Mutants of a nanobody against ComFB

A helical phenylalanine stands out in this site on the competence protein ComFB from Bacillales, with aromatic side chains from the nanobody's framework and loops gathered around its ring. All structures and binding outcomes here are computational predictions, not experimental measurements.

Target sequence: MTEPILVNVTEEIVHGLVRFLLFGPEYQTFCHCEKCEMEIAAYTLNRLPSNYVSTAEAREEVYNKLNNPIYISLLNKEIIRAIYAVGKSQNHS

Starting binder: QLQLVESGGGLVQPGGSLRLSCEASGFTSPVPGLYWYRQAPGKQRELVAFILSDGSTNYADSVKGRFTISRDNAKNTVYLQMNSLRPEDTAIYYCVTFRLSSSGITFYWGKGTPVTVSS

Predicted starting complex, target first:
Amino acid sequence: MTEPILVNVTEEIVHGLVRFLLFGPEYQTFCHCEKCEMEIAAYTLNRLPSNYVSTAEAREEVYNKLNNPIYISLLNKEIIRAIYAVGKSQNHS
Amino acid sequence: QLQLVESGGGLVQPGGSLRLSCEASGFTSPVPGLYWYRQAPGKQRELVAFILSDGSTNYADSVKGRFTISRDNAKNTVYLQMNSLRPEDTAIYYCVTFRLSSSGITFYWGKGTPVTVSS
């Protein structure tokens, strides 16, 4: 018996990639704390379509479908945009 | 088997040039994105540059204008042309890609190619 799930695949993917991209040298001066990572993820998620699924099989199908050049390009570009947007709006005064 | 193999590293004088290559084998299609990281001894790894399958690129500020990334999709190979090298570019350079699959996000790292810039 497979228990039902409710998962947004887009959210899982974004959380996994924010840290990967945030460790670039040009981003080393940005705050790496959990709050900043969450702000970057939230900014990104509000600009991407959600992908809610209710079974493990559907989750697998969405991951495989999203493994394509168009989606990967969108993902990278939106996360980079979010890193700069959060960095610009940081209050350091 | 899915594999990334870097080559082209070596010893070079400051101001010199090197061209790194990263060949992706075992993938059934061109990788959607390929990322160059570097790690100097005792330091955190850092993203140097990446290129996406649509040709768009991104560079760390520390290498912008000196490094150029390009790809040959027919060979599933990405190149990093490194000009005007400085001692601070000394590091092991890794190529990285990822896939989305039932396992979630899987990162594939090459073994690395060392670059030493010294007089």
């Amino acid at each position: 018996m497979t228990e039902p799930i409710l998962v947004n695949v887009t959210e899982e993917i974004v959380h996994g990639l924010v840290r990967f991209l945030l460790f670039g040298p040009e981003y080393q001066t940005f705050c790496h704390c959990e709050k900043c990572e969450m702000e970057i993820a939230a900014y990104t998620l509000n600009r991407l379509p959600s992908n809610y699924v209710s079974t493990a099989e559907a989750r697998e199908e969405v991951y495989n479908k999203l493994n394509n050049p168009i989606y990967i390009s969108l993902l990278n570009k939106e996360i980079i945009r979010a890193i700069y947007a959060v960095g610009k709006s940081q209050n350091h005064s | 088997q899915l594999q990334l193999v870097e080559s082209g590293g070596g010893l070079v004088q400051p101001g010199g040039s090197l061209r790194l290559s990263c060949e992706a084998s075992g993938f059934t299609s061109p990788v959607p994105g390929l990322y160059w990281y570097r790690q100097a001894p005792g330091k955190q790894r850092e993203l140097v540059a990446f290129i996406l399958s649509d040709g768009s690129t991104n560079y760390a500020d520390s290498v912008k204008g000196r490094f150029t990334i390009s790809r040959d999709n027919a060979k599933n190979t990405v190149y990093l042309q490194m000009n005007s090298l400085r001692p601070e570019d000394t590091a092991i350079y890794y190529c990285v890609t990822f896939r989305l699959s039932s396992s979630g996000i899987t990162f594939y790292w090459g073994k690395g190619t060392p670059v030493t810039v010294s007089s």

Numbering is sequential along each chain, with no antibody scheme. The phenylalanine is target Phe20, and it meets binder Tyr35, Tyr37, Val96 and Phe107. Mutations are always in the binder, and each mutant is made from and compared with the parent, the best design so far.

The first mutation is Leu100→Ile in CDR3. The leucine sits among target Ile13, Leu66, Asn67 and Tyr71, with a backbone hydrogen bond to Asn67. Our model suggests that the mutation hinders recognition of the target, so the parent stays. Isoleucine keeps the hydrogen bond but trades target Leu66 and Tyr71 for Tyr63 and Ile72. Branching next to the backbone probably suits this pocket less well.

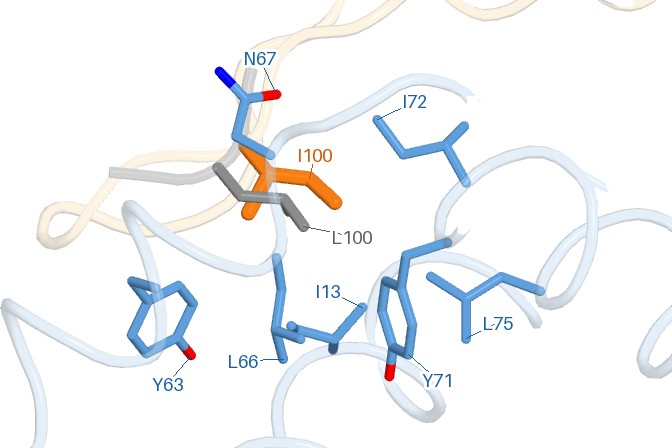
Leu100→Ile, with the old side chain gray, the new one orange, and target residues including Ile13, Leu66 and Tyr71 blue. These views use one predicted model apiece and draw its polar contacts as dashes; the discussion ignores those that don't recur across predictions.

Tyr59→Asn in CDR2 comes with Arg99→Asn in CDR3. The tyrosine only grazes target Glu26, and the arginine target Asn67. If both are introduced, the predicted verdict for binding is essentially no change, and neither is kept. Asn59 has no steady partner and Asn99 still brushes target Asn67, so both positions look peripheral.

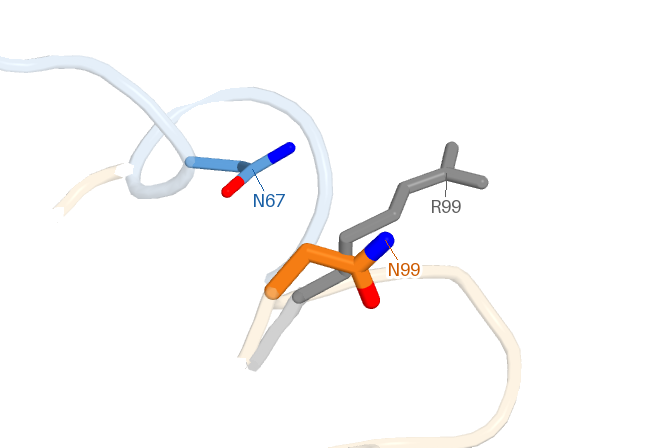
Arg99→Asn from the double mutant, beside target Asn67.

Arg99→Asn is next made alone, replacing the same lightly touching arginine. Carrying it, the binder is predicted to be about as strong as the parent, which stays. Contact with target Asn67 remains marginal, and the positive charge seems dispensable.

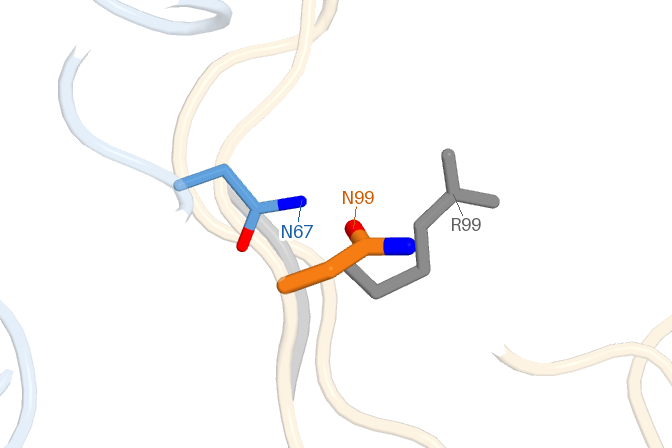
Arg99→Asn alone, beside target Asn67.

Phe107→Arg replaces a CDR3 ring lying against target Leu17 and Phe20. Our model estimates that this greatly diminishes binding, and it is dropped. The mutant cannot be placed reliably on the target. A likely reason is that a charged group is costly to bury against these hydrophobic residues.

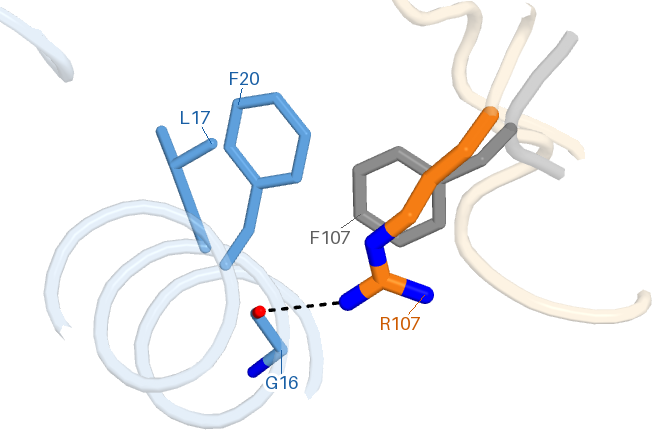
Phe107→Arg with target Gly16, Leu17 and Phe20.

Asn58→Phe changes a CDR2 residue that skims target Glu26, Tyr27 and Ile80. Against the parent, it is predicted to leave a better binder, and this mutant becomes the parent. The ring rests on target Ile80 and Tyr84, while binder Ser56 gains a hydrogen bond to target Lys77. Covering more nonpolar surface may help, at least in this background.

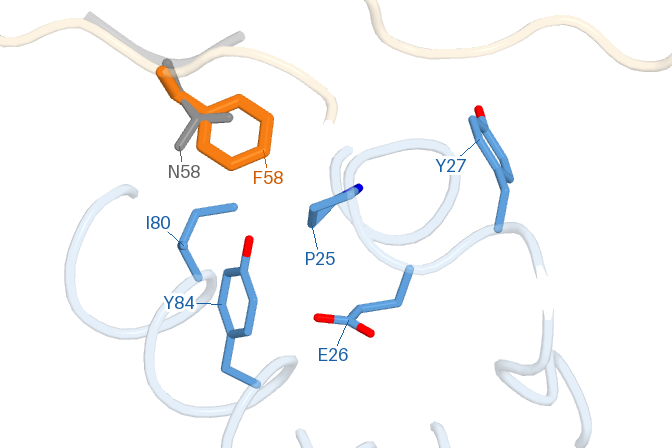
Asn58→Phe with target Glu26, Tyr27, Ile80 and Tyr84.

A change is made in CDR1: Tyr35→Trp. The tyrosine touches target Phe20, Leu21 and Asn76 and hydrogen-bonds to Asn76. The computed outcome for binding is a decline, so tyrosine stays. Tryptophan still meets target Phe20 and Asn76 but loses Leu21 and the hydrogen bond, suggesting that the smaller ring and its hydroxyl better match this partly polar spot.

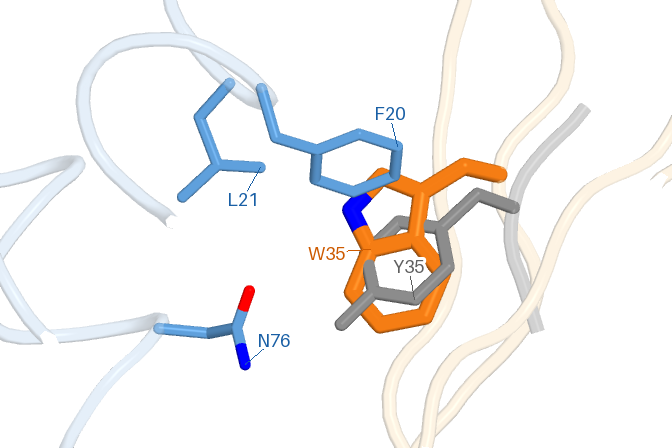
Tyr35→Trp with target Phe20, Leu21 and Asn76.

Ser101→Ile is paired with Phe107→Ile. The serine brushes target Tyr63 and Asn64, and the phenylalanine covers target Leu17 and Phe20. Our model suggests that the pair hinders recognition, and it is set aside. Ile101 only grazes target Tyr63, and Ile107 keeps target Phe20 but loses Leu17. A new salt bridge from binder Arg45 to target Glu26 does not compensate. The missing ring is a plausible cause, though the mutations are not separated.

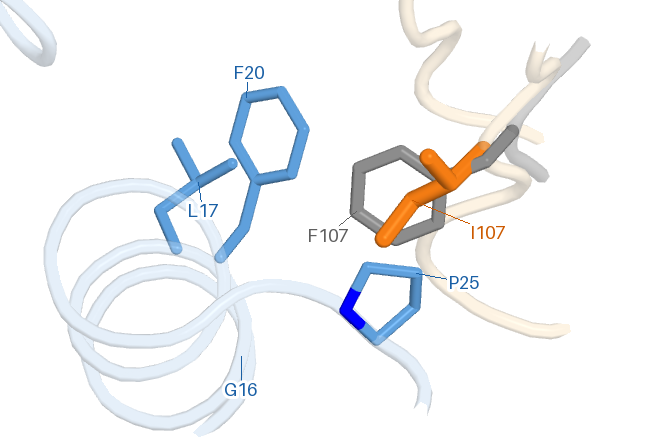
Phe107→Ile with target Gly16, Leu17, Phe20 and Pro25.

Leu100→Tyr puts a ring where leucine contacts target Ile13, Leu66, Asn67 and Tyr71. If it is introduced, the predicted verdict for binding is severe impairment, so leucine stays. Tyrosine reaches target Tyr63 but loses Tyr71 and the backbone bond to Asn67. Binder Ser56, Phe98 and Ser102 also lose their contacts with target Lys77, Ile72 and Glu60, respectively. The long, polar-tipped ring may push the binder out of register.

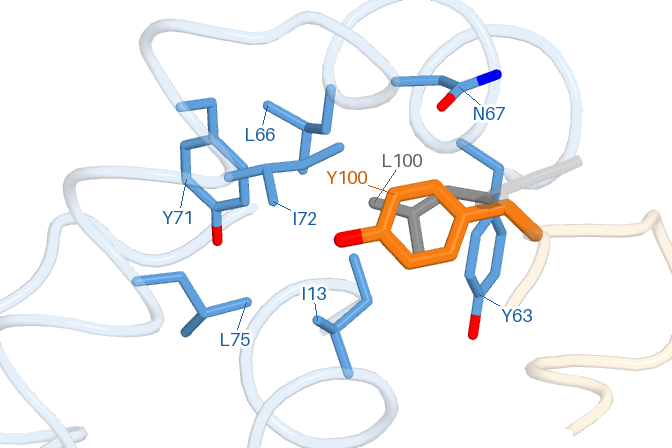
Leu100→Tyr with target Ile13, Tyr63, Leu66, Asn67 and Tyr71.

Ser101→Gly removes a side chain at the fringe of target Tyr63 and Asn64. Carrying it, the binder is expected to be stronger than the parent, and it takes over that role. Glycine brushes the same residues, so contacts do not explain the gain. Its backbone freedom may let CDR3 settle with less strain.

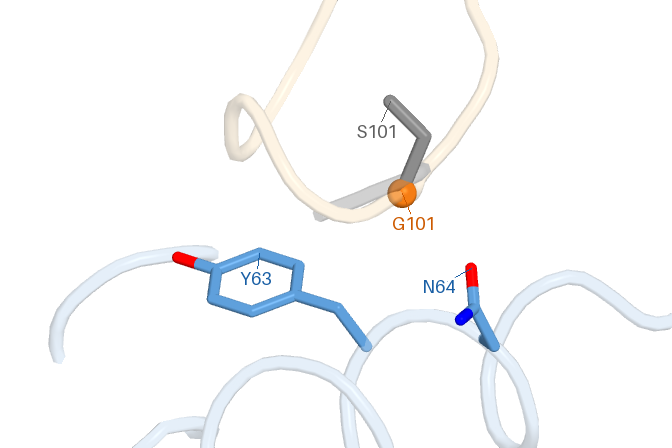
Ser101→Gly with target Tyr63 and Asn64.

Leu100→Phe comes with Ser102→Tyr. In this parent the leucine's pocket also includes target Tyr63, and the serine lies against target Glu60. Our model estimates that the pair diminishes binding, and neither is kept. Phe100 retains the leucine's contacts and adds target Leu17, Ile72 and Leu75, while Tyr102 stays on target Glu60. The added contacts may reflect crowding, but either mutation could be responsible.

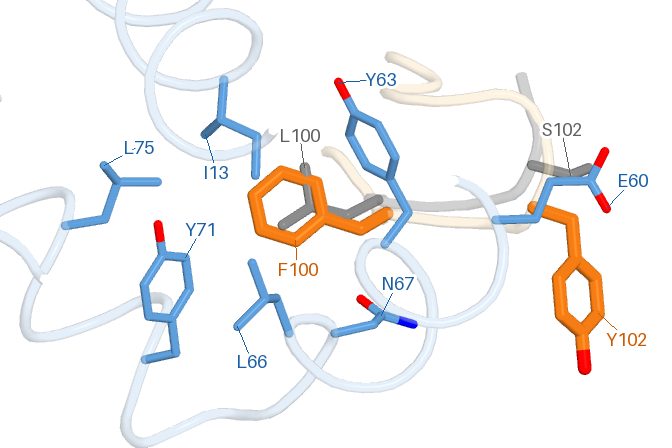
Leu100→Phe and Ser102→Tyr with target Ile13, Glu60, Tyr63 and Tyr71.

Phe98→Trp and Ser102→Arg are made together in CDR3. The phenylalanine touches target Leu17, Phe20 and Ile72, and the serine target Glu60. Against the parent, they are predicted to leave a much poorer binder, and both are dropped. Trp98 keeps the same partners and Arg102 forms a salt bridge with target Glu60. Other contacts appear too, but binder Leu100 loses target Tyr71. Extra bulk at either position may disturb how the loop sits.

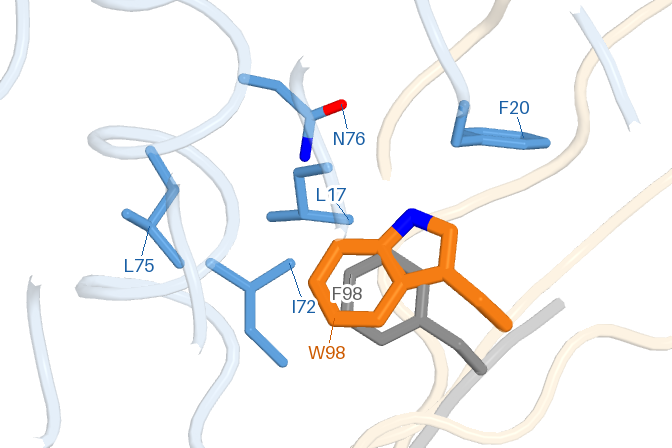
Phe98→Trp with target Leu17, Phe20, Ile72, Leu75 and Asn76.

Two changes are made to the binder: Phe58→Glu and Leu100→Gln. The ring covers target Ile80 and Tyr84, and the leucine fills the pocket around target Leu66. The computed outcome for binding is a steep decline, and the parent stays. No dependable arrangement of the complex emerges. Polar groups probably suit these nonpolar patches poorly, though each mutation's share is unknown.

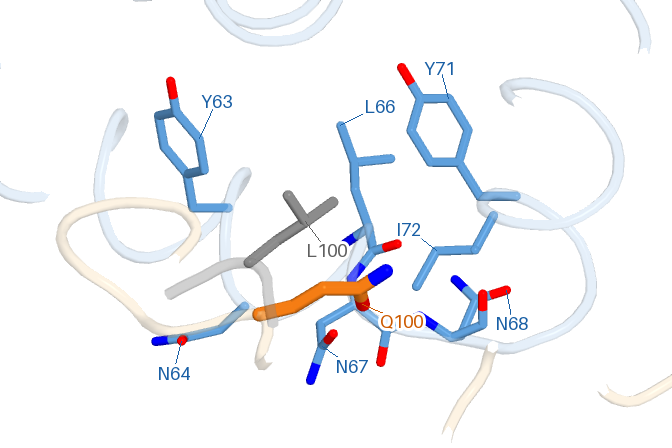
Leu100→Gln, with the mutant laid onto the parent's pose, near target Tyr63, Leu66, Asn67 and Tyr71.

Gly33→Val in CDR1 accompanies Ile105→Leu in CDR3. The glycine has no steady partner, and the isoleucine lies along target Ile13, Gly16 and Leu17. Our model suggests that the pair enhances recognition, and both pass into the new parent. Val33 reaches target Ile72, while Leu105 keeps only target Gly16. The added hydrophobic contact could explain the gain, but neither mutation is tested alone.

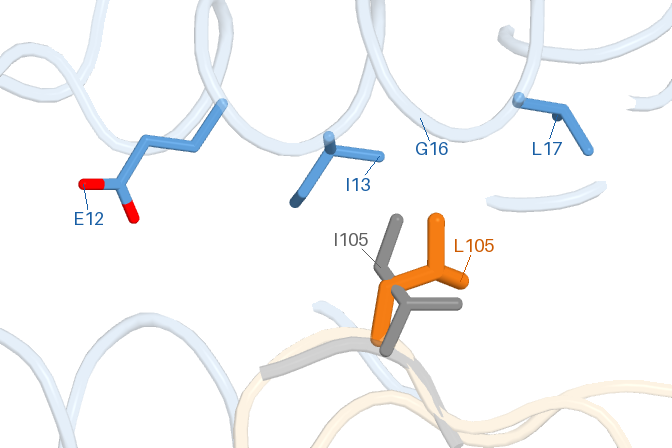
Ile105→Leu with target Glu12, Ile13, Gly16 and Leu17.

Leu100→His alters the residue held by target Ile13, Tyr63, Leu66, Asn67 and Tyr71. If it is introduced, the predicted verdict for binding is severe impairment, and it is not kept. Histidine touches target Glu60 and Tyr63, hydrogen-bonding to Glu60. Binder Leu105 picks up target Ile13 and Leu17, and binder Ser56 loses its bond to target Lys77. The polar ring appears to leave the pocket for a charged partner.

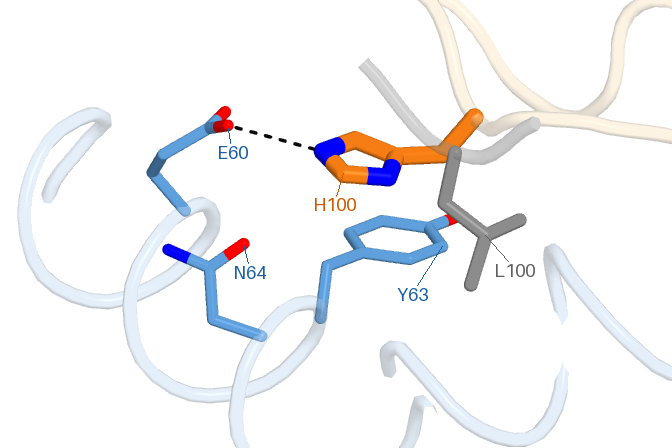
Leu100→His, with the parent laid onto the mutant's pose, near target Glu60, Tyr63 and Asn64.

Pro32→Ile replaces a CDR1 residue resting on target Pro69 and Ile72. Carrying it, the binder is predicted to be little different from the parent, so proline stays. Isoleucine adds target Asn67 and Asn68, binder Leu100 reaches target Ile72, and binder Ser102 hydrogen-bonds to target Asn64. These extra contacts bring no evident benefit.

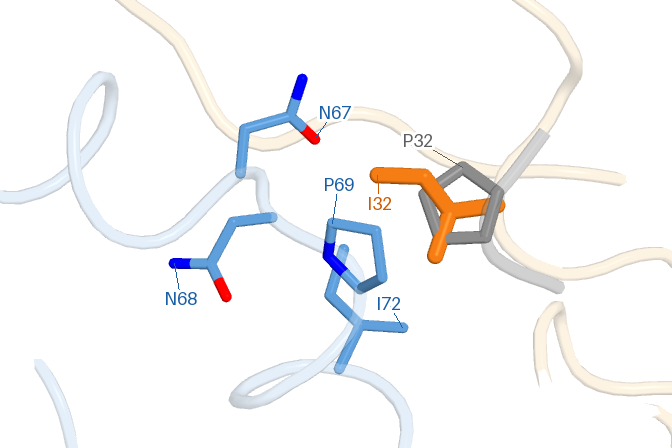
Pro32→Ile with target Asn67, Asn68, Pro69 and Ile72.

Phe58→Asn restores the starting residue in place of the ring on target Ile80 and Tyr84. Our model estimates that binding hardly changes, and the parent keeps phenylalanine. Asparagine holds only target Ile80, and the bond from binder Ser56 to target Lys77 goes. The ring's earlier advantage may depend on the rest of the binder, which has since changed.

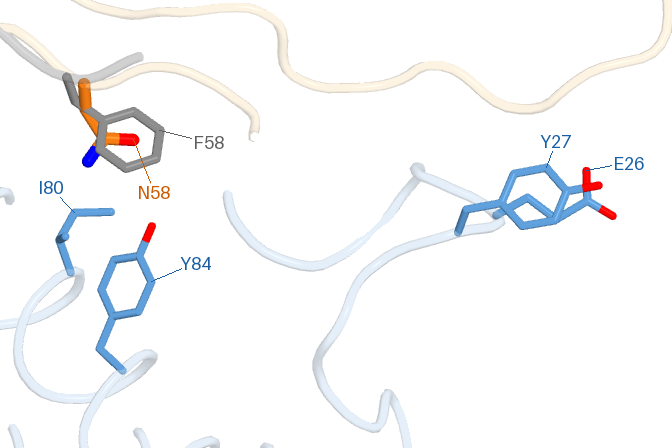
Phe58→Asn with target Glu26, Tyr27, Ile80 and Tyr84.

Phe58→His swaps the ring on target Ile80 and Tyr84 for a smaller, more polar one. Against the parent, it is predicted to leave binding about unchanged, and it is not adopted. Histidine touches both residues, consistent with a fairly tolerant position.

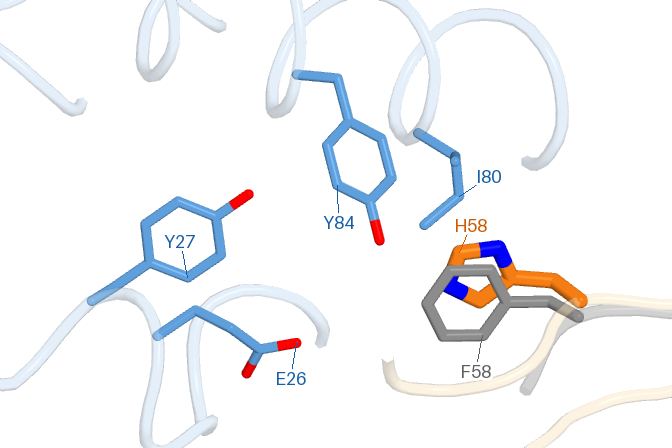
Phe58→His with target Glu26, Tyr27, Ile80 and Tyr84.

Two changes are made: Leu52→Asp in CDR2 and Leu100→Ile. Leu52 lies across target Ser73, Asn76 and Lys77, and Leu100 occupies its usual pocket. The computed outcome for binding is a decline, so the parent stays. Asp52 hydrogen-bonds to target Ser73 but loses Asn76 and Lys77. Ile100 keeps the pocket contacts and adds target Ile72, which binder Val33 loses. Since Leu100→Ile alone is unfavorable in the starting design, the aspartate's own effect is unclear.

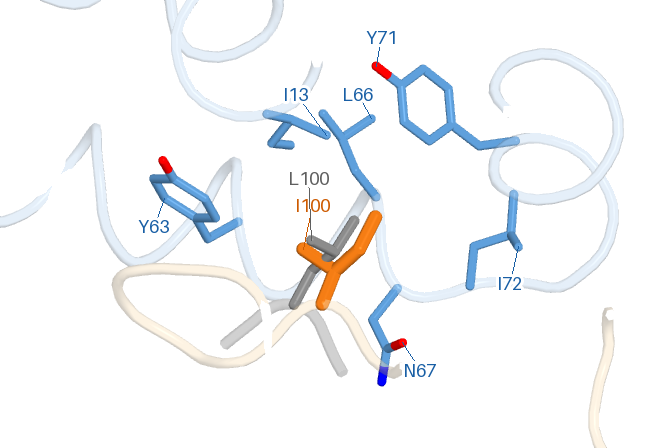
Leu100→Ile with target Ile13, Tyr63, Leu66, Asn67, Tyr71 and Ile72.

The best design of the series carries Gly33→Val, Asn58→Phe, Ser101→Gly and Ile105→Leu. It is predicted to bind far better than the start, with a confidently modelled interface.

Final binder: QLQLVESGGGLVQPGGSLRLSCEASGFTSPVPVLYWYRQAPGKQRELVAFILSDGSTFYADSVKGRFTISRDNAKNTVYLQMNSLRPEDTAIYYCVTFRLGSSGLTFYWGKGTPVTVSS

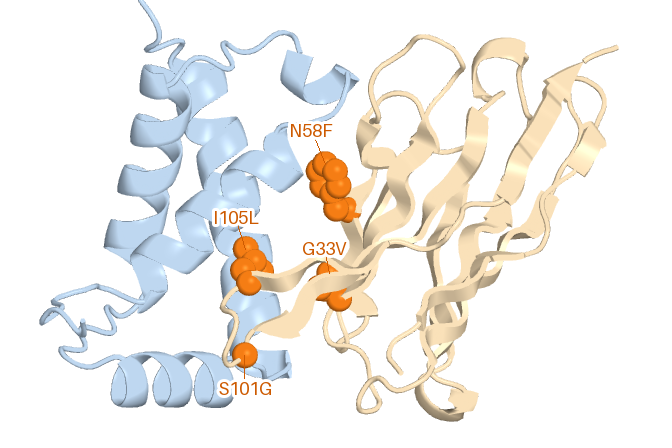
The whole final complex, with the target pale blue, the binder pale orange, and side chains that differ from the start as orange spheres.

The predictions favor a mostly hydrophobic binder surface with closely matched shapes. Binder position 100 prefers leucine for the pocket formed by target Ile13, Tyr63, Leu66, Asn67 and Tyr71, and every mutant replacing it fares worse. Around target Leu17 and Phe20, the favored binder residues are Phe107, Tyr35 with its hydrogen bond to target Asn76, and, less certainly, Phe98.

Elsewhere in the binder, they favor glycine at 101, and Val33 with Leu105 as a pair. Phenylalanine at 58 helps in one background, though asparagine and histidine do about as well in the final one. Positions 32, 59 and 99 tolerate the replacements tried. The predictions argue against arginine at 107, tryptophan at 35, polar, aromatic or beta-branched residues at 100, and enlarging 98 and 102 together. Added contacts or a new salt bridge are no guarantee of better predicted binding when the hydrophobic fit is disturbed.